The target was a zinc-binding dehydrogenase from Gammaproteobacteria, possibly a single domain of it.

Target sequence: AHAVRRAEIKAEQNVLVIGAGPSGLATAAIARAKGAHVVVADIDCQRRQHVVDHLAINVFDPTQEGFIAALSEVFGGELACVVLDATG

Starting minibinder sequence: SEEELERLRARRIYSRFRFLLKLLYDELSRNGSPEDVEDVEEAMAELNDRYSRFSSGESIEDFAEEMEEIMEEFFSKLMARRGRKKPVRVIFAQ

Computed backbone of the complex, before any changes:
Amino acid sequence: AHAVRRAEIKAEQNVLVIGAGPSGLATAAIARAKGAHVVVADIDCQRRQHVVDHLAINVFDPTQEGFIAALSEVFGGELACVVLDATG
Amino acid sequence: SEEELERLRARRIYSRFRFLLKLLYDELSRNGSPEDVEDVEEAMAELNDRYSRFSSGESIEDFAEEMEEIMEEFFSKLMARRGRKKPVRVIFAQ
């Protein structure tokens, strides 16, 4: 199912990936390579840092205030990459 | 067993999406419109109903897709009110 859904991703689509583990990284990388606007959300700070370090993809901690605003900015095409301070 | 593993996976998808909706409910109750709050409540009810109907023998992949679609509808409406009219695709990857 996930492989089929990844194959359906097209440029300029808005994609929210829940989870920054290996499957989430692969999904986010494929979506970005296809030109989608990608946000990854994960509460695990180490997972988020790994995504930022390797993929330069917008990664957010959904427990932090401002998550909705950050989604809106990314999906409006106004920010290429936003890293929120995730002190957790 | 495979059935037990699939049931655990279904619970994980449900728990993660429910947790996210609870976080958004709290934020939108403070900073959102009444329509945003109503949409969270509807999405939560839909997740609860769908999860309550999950049964052994049912495709976990179909279940996951349906749960993702509930979340996609919610996020698409949330973004549309903020001027972002393109739909949001949601993918559970944990």
């Amino acid at each position: 199912a996930h492989a089929v859904r990844r194959a359906e991703i097209k440029a300029e689509q808005n994609v929210l990936v829940i989870g920054a583990g290996p499957s989430g990284l692969a999904t986010a990388a494929i979506a970005r390579a296809k030109g989608a606007h990608v946000v990854v959300a994960d509460i695990d700070c180490q997972r988020r840092q790994h995504v930022v370090d390797h993929l330069a993809i917008n990664v957010f901690d959904p427990t932090q205030e401002g998550f909705i605003a950050a989604l809106s900015e990314v999906f409006g095409g106004e920010l290429a990459c936003v890293v929120l301070d995730a002190t957790g | 067993s495979e059935e037990e593993l699939e049931r655990l996976r279904a619970r994980r998808i449900y728990s993660r999406f429910r947790f996210l909706l609870k976080l958004l409910y709290d934020e939108l109750s403070r900073n959102g419109s009444p329509e945003d709050v109503e949409d969270v409540e509807e999405a939560m009810a839909e997740l609860n109903d769908r999860y309550s109907r999950f049964s052994s023998g049912e495709s976990i992949e179909d279940f996951a897709e349906e749960m993702e679609e509930i979340m996609e509808e919610f996020f698409s409406k949330l973004m549309a009110r903020r001027g972002r009219k393109k739909p949001v695709r949601v993918i559970f990857a944990q």

All structures were modelled, so every effect on binding is a prediction rather than a measurement.

## Variant 1: Ala64Glu

With Ala64Glu, predicted affinity stayed about level with the starting design, the initial template. Neither side chain at this position in the binder's third helix touched the target consistently, which probably left room for a charge.

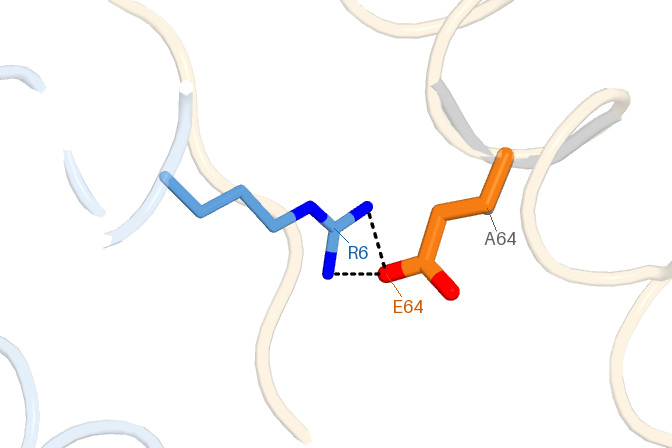
Ala64Glu near target Arg6, with the old side chain gray, the new one orange and target residues blue. Here and below, any dashes link polar atoms that lie close in one sampled model; the discussion ignores those that don't recur across predictions.

## Variant 2: Leu78Ile

Bearing Leu78Ile, the binder was predicted to bind about as strongly as the template. Both residues packed against target Ile68 from the third helix, so a similarly sized hydrophobe seemed an adequate substitute.

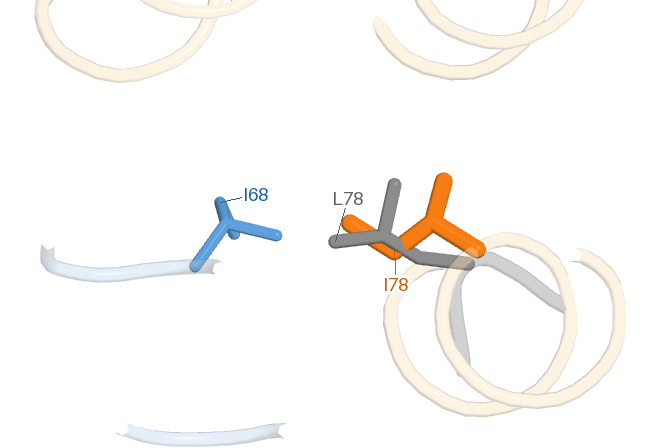
Leu78Ile beside target Ile68.

## Variant 3: Glu61Phe

The modelled interface after Glu61Phe was plausibly as stable as before. Binder Glu61, also in the third helix, had rested against target Ala1, whereas the phenylalanine found no lasting partner. That contact with the chain end apparently mattered little.

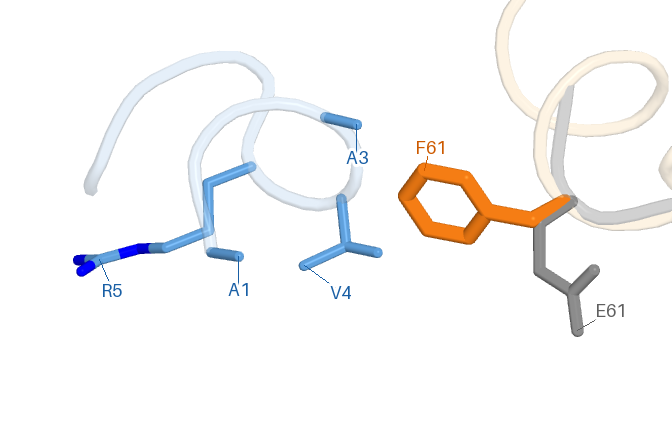
Glu61Phe with target Ala1, Ala3, Val4 and Arg5.

## Variant 4: Val88Tyr

Here Val88Tyr lowered predicted binding sharply. Binder Val88, in the loop before the strand, had packed against target Phe75. The variant had no reliable bound arrangement, perhaps because tyrosine was too bulky for this spot.

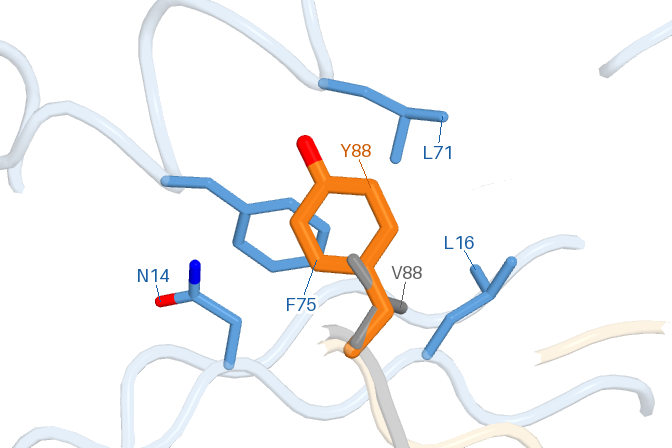
Val88Tyr laid onto the template's pose, with target Asn14, Leu16, Leu71 and Phe75.

## Variant 5: Arg84Asn

The Arg84Asn change seemed to do little to predicted binding. In the same binder loop, Arg84 had hydrogen-bonded to target Ser72, packed against Ser72 and Gly76, and formed a salt bridge with Glu78. Asparagine instead hydrogen-bonded to target Asn14 and the Phe75 backbone, which may have compensated.

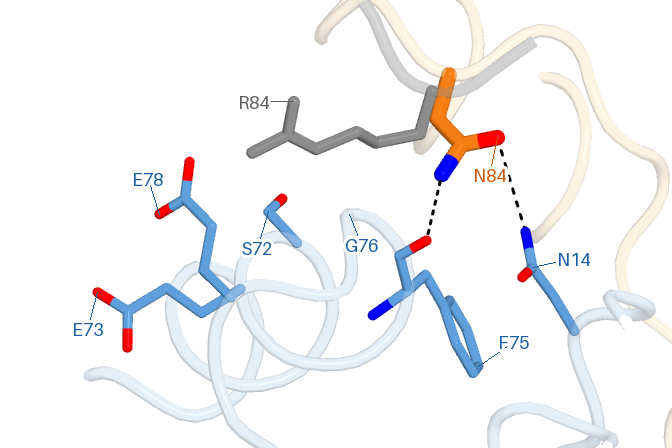
Arg84Asn with target Asn14, Ser72, Glu73, Phe75, Gly76 and Glu78.

## Variant 6: Glu68Asp

Relative to the template, computed binding deteriorated greatly with Glu68Asp. Binder Glu68 had formed a salt bridge from the third helix to target Arg5, and the variant could not be placed with confidence. Aspartate keeps the charge, so its shorter reach or weaker helix preference may have been responsible.

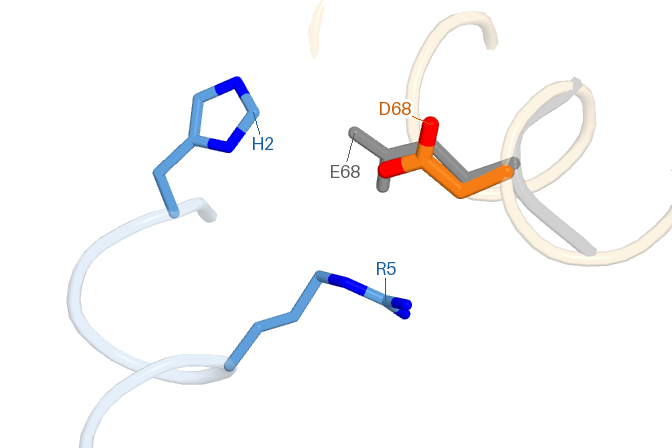
Glu68Asp laid onto the template's pose, with target His2 and Arg5.

## Variant 7: Phe17Lys

Predicted affinity after Phe17Lys fell far below the template's. Phe17, in the binder's first helix, had packed against Ile18 on a target strand. With lysine no dependable complex emerged, suggesting that this greasy site was a poor home for a polar group.

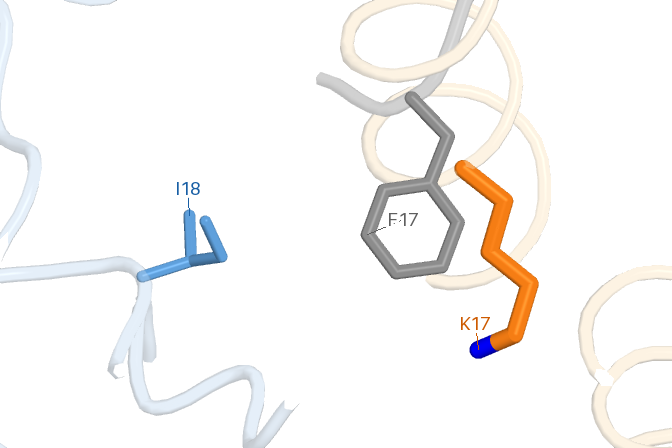
Phe17Lys beside target Ile18.

## Variant 8: Leu78Trp

Carrying Leu78Trp, the binder was expected to bind much less strongly. Tryptophan kept the contact with target Ile68 and added Ser72, but the surrounding packing shifted. Binder Phe74 and Phe75 gained contact with target Ile68 while binder Glu27 and Leu28 lost it, and binder Leu24 left target Phe67.

The large ring may have displaced the first helix. Leu78Ile had shed the same Ile68 contacts without penalty, however, so those losses alone did not explain the drop.

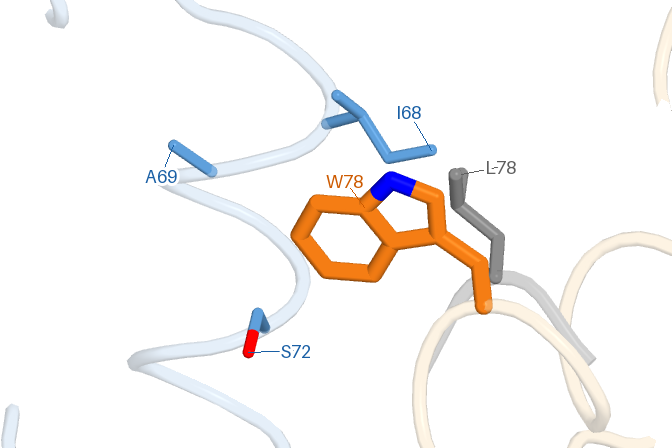
Leu78Trp with target Ile68, Ala69 and Ser72.

## Variant 9: Arg89Lys

After Arg89Lys, the predicted interface looked about as stable as the template's. Both residues paired the binder's strand with the backbone of target Asn14 and Leu16 and packed against Val15. Lysine gave up a hydrogen bond to the target Arg5 backbone and brought its charge near that arginine, but new packing against Arg5 and Ile9 possibly offset this.

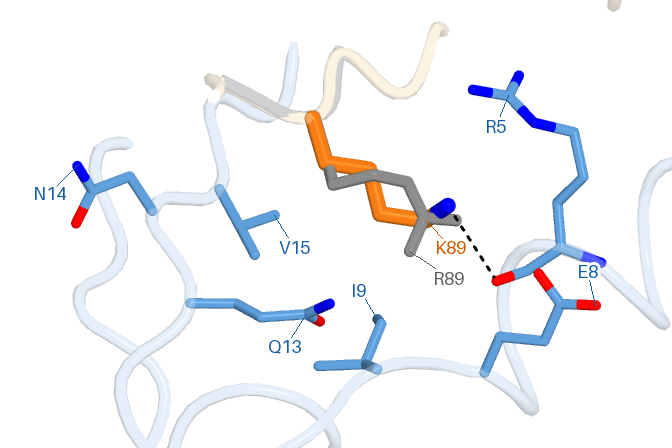
Arg89Lys with target Arg5, Glu8, Ile9, Gln13, Asn14 and Val15.

## Variant 10: Arg89Leu

Arg89Leu reduced modelled binding severely, leaving the binder's placement uncertain. Leucine could in principle make the same backbone bonds to target Asn14 and Leu16. Since lysine had been tolerated, the position seemed to need a long, positively charged side chain.

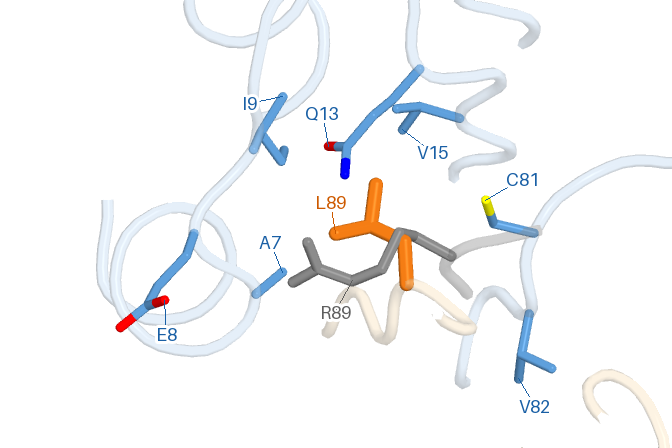
Arg89Leu with target Ala7, Glu8, Ile9, Gln13, Val15, Cys81 and Val82.

## Variant 11: Glu35Ala

The Glu35Ala replacement appeared to make no real difference to predicted binding. This position in the binder's second helix had no persistent target contact before or after.

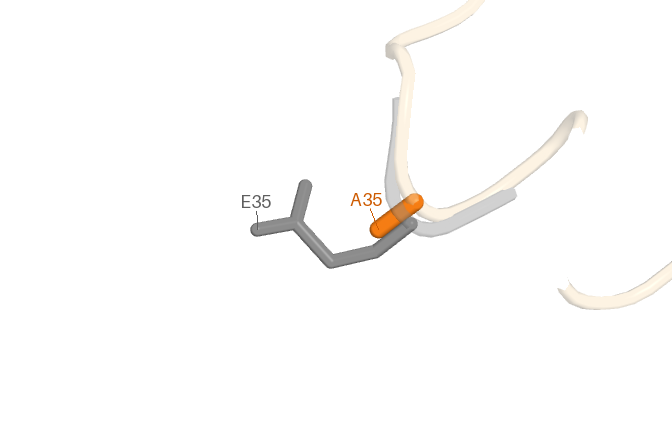
Glu35Ala, with no target residue close enough to be drawn.

## Variant 12: Leu20Glu

For Leu20Glu, computed binding was far poorer than the template's. Leu20, in the binder's first helix, had packed against target Pro62, and the variant gave no trustworthy binding geometry. Putting a carboxylate against that nonpolar surface was probably costly.

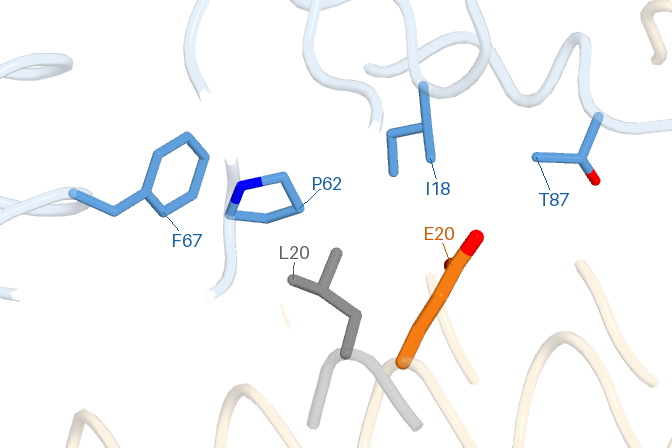
Leu20Glu with target Ile18, Pro62, Phe67 and Thr87.

## Variant 13: Phe17Tyr

Predicted affinity diminished steeply with Phe17Tyr, and the complex could not be modelled confidently. Tyrosine retained the ring that had packed against target Ile18 and added only a hydroxyl. Together with the lysine result, this suggested that the site favored a wholly nonpolar side chain.

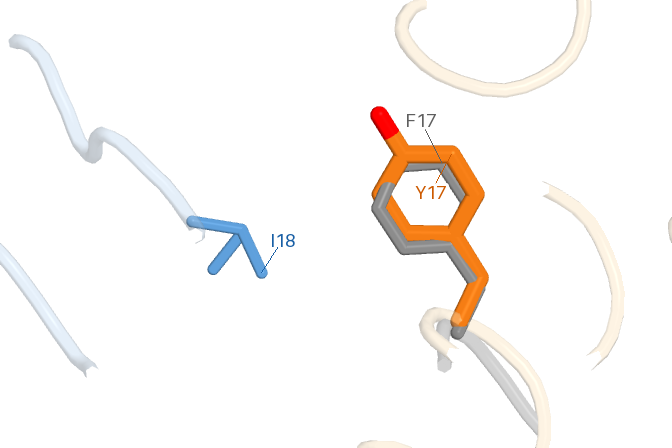
Phe17Tyr laid onto the template's pose, beside target Ile18.

## Variant 14: Leu23Glu

Bearing Leu23Glu, the binder was predicted to bind more strongly, and this variant became the template. Leu23, in the binder's first helix, had packed against target Pro62 and Thr63. Glutamate kept only Thr63, and binder Phe92 lost contact with target Ile18.

These contacts did not explain the gain. Position 23 may be more exposed to solvent than position 20, making a charge easier to accommodate.

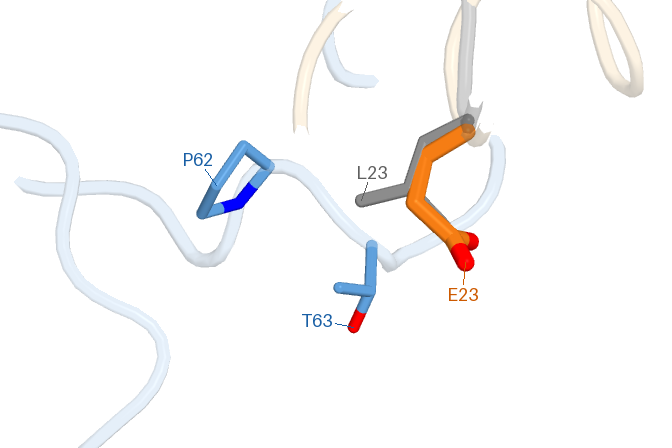
Leu23Glu with target Pro62 and Thr63.

## Variant 15: Phe75Tyr

The modelled interface after Phe75Tyr was plausibly as stable as that of the Leu23Glu template, which was kept. Either ring packed from the binder's third helix against target Leu16 and Leu71. Some contacts shifted elsewhere, but this site apparently had room for a hydroxyl.

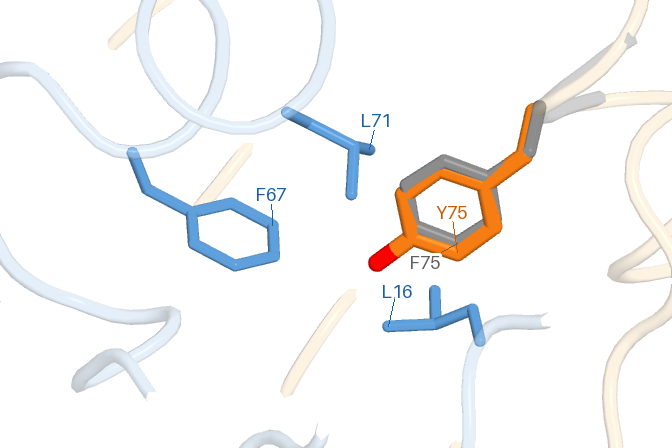
Phe75Tyr with target Leu16, Phe67 and Leu71.

## Variant 16: Ala93Ser

Here Ala93Ser raised predicted binding and joined Leu23Glu in the template. Ala93, just past the binder's strand, had paired with the target Ile18 backbone and packed against Ser23. Serine kept the pairing and hydrogen-bonded to target Ser23 and the Gly24 backbone, so a small hydroxyl probably suited these polar groups at the start of a target helix.

Binder Phe19 also gained contact with target Ile43, and binder Glu68 formed a salt bridge with target Arg6, either of which may have contributed.

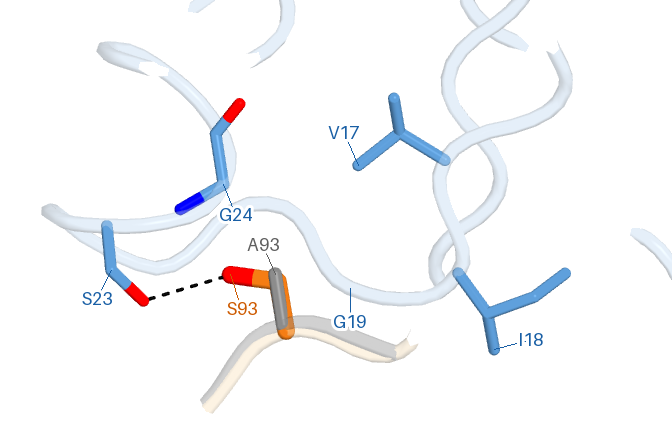
Ala93Ser with target Val17, Ile18, Gly19, Ser23 and Gly24.

## Variant 17: Phe19Gln

The Phe19Gln change seemed to hurt predicted binding badly, so the template stood. Phe19, in the binder's first helix, had packed against target Ile43 and Thr63, whereas glutamine only grazed Ile43. Losing the broad nonpolar ring likely outweighed the restored contact between binder Phe92 and target Ile18.

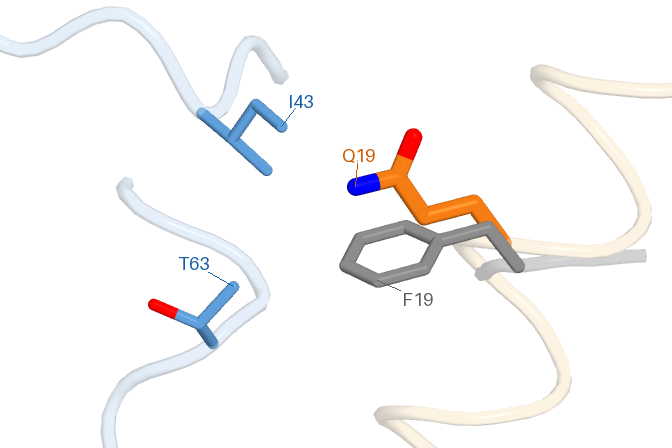
Phe19Gln with target Ile43 and Thr63.

## What the predictions favored

The best design was Leu23Glu + Ala93Ser, with a confidently modelled interface and far better predicted binding than the starting design.

Final sequence: SEEELERLRARRIYSRFRFLLKELYDELSRNGSPEDVEDVEEAMAELNDRYSRFSSGESIEDFAEEMEEIMEEFFSKLMARRGRKKPVRVIFSQ

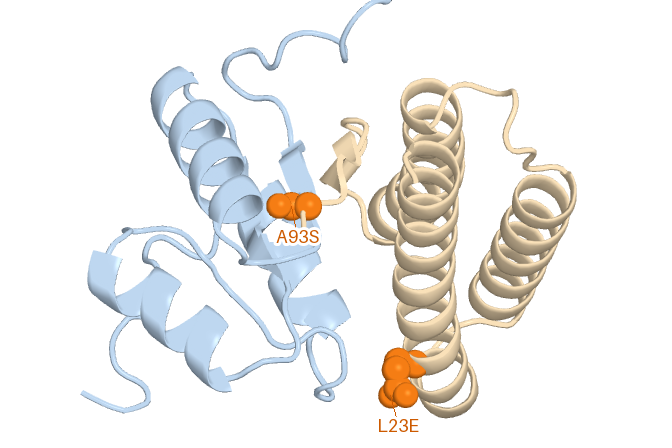
The final complex, with the target pale blue, the binder pale orange and the side chains that differ from the start as orange spheres.

The predictions favored a binder that paired a strand with the target's and packed helices against the nonpolar surface alongside. Binder Arg89, Ile91 and Ser93 made the backbone bonds to target Asn14, Leu16 and Ile18. Arginine or lysine suited binder position 89, and serine at 93 added hydrogen bonds to target Ser23 and Gly24.

For packing, the models preferred binder Phe17 against target Ile18, Phe19 against Ile43 and Thr63, Leu20 against Pro62, and a compact Val88 against target Phe75. They accepted leucine or isoleucine at binder position 78 against target Ile68, and phenylalanine or tyrosine at binder position 75 against Leu16 and Leu71. Glutamate was preferred at binder position 23, beside target Thr63, and at 68, within reach of target Arg5 or Arg6. Binder positions 35, 61, 64 and 84 tolerated the replacements tried.

The changes to avoid, on these predictions, were polar groups at binder positions 17, 19 and 20, large rings at 78 and 88, leucine at 89, and the shorter acid at 68.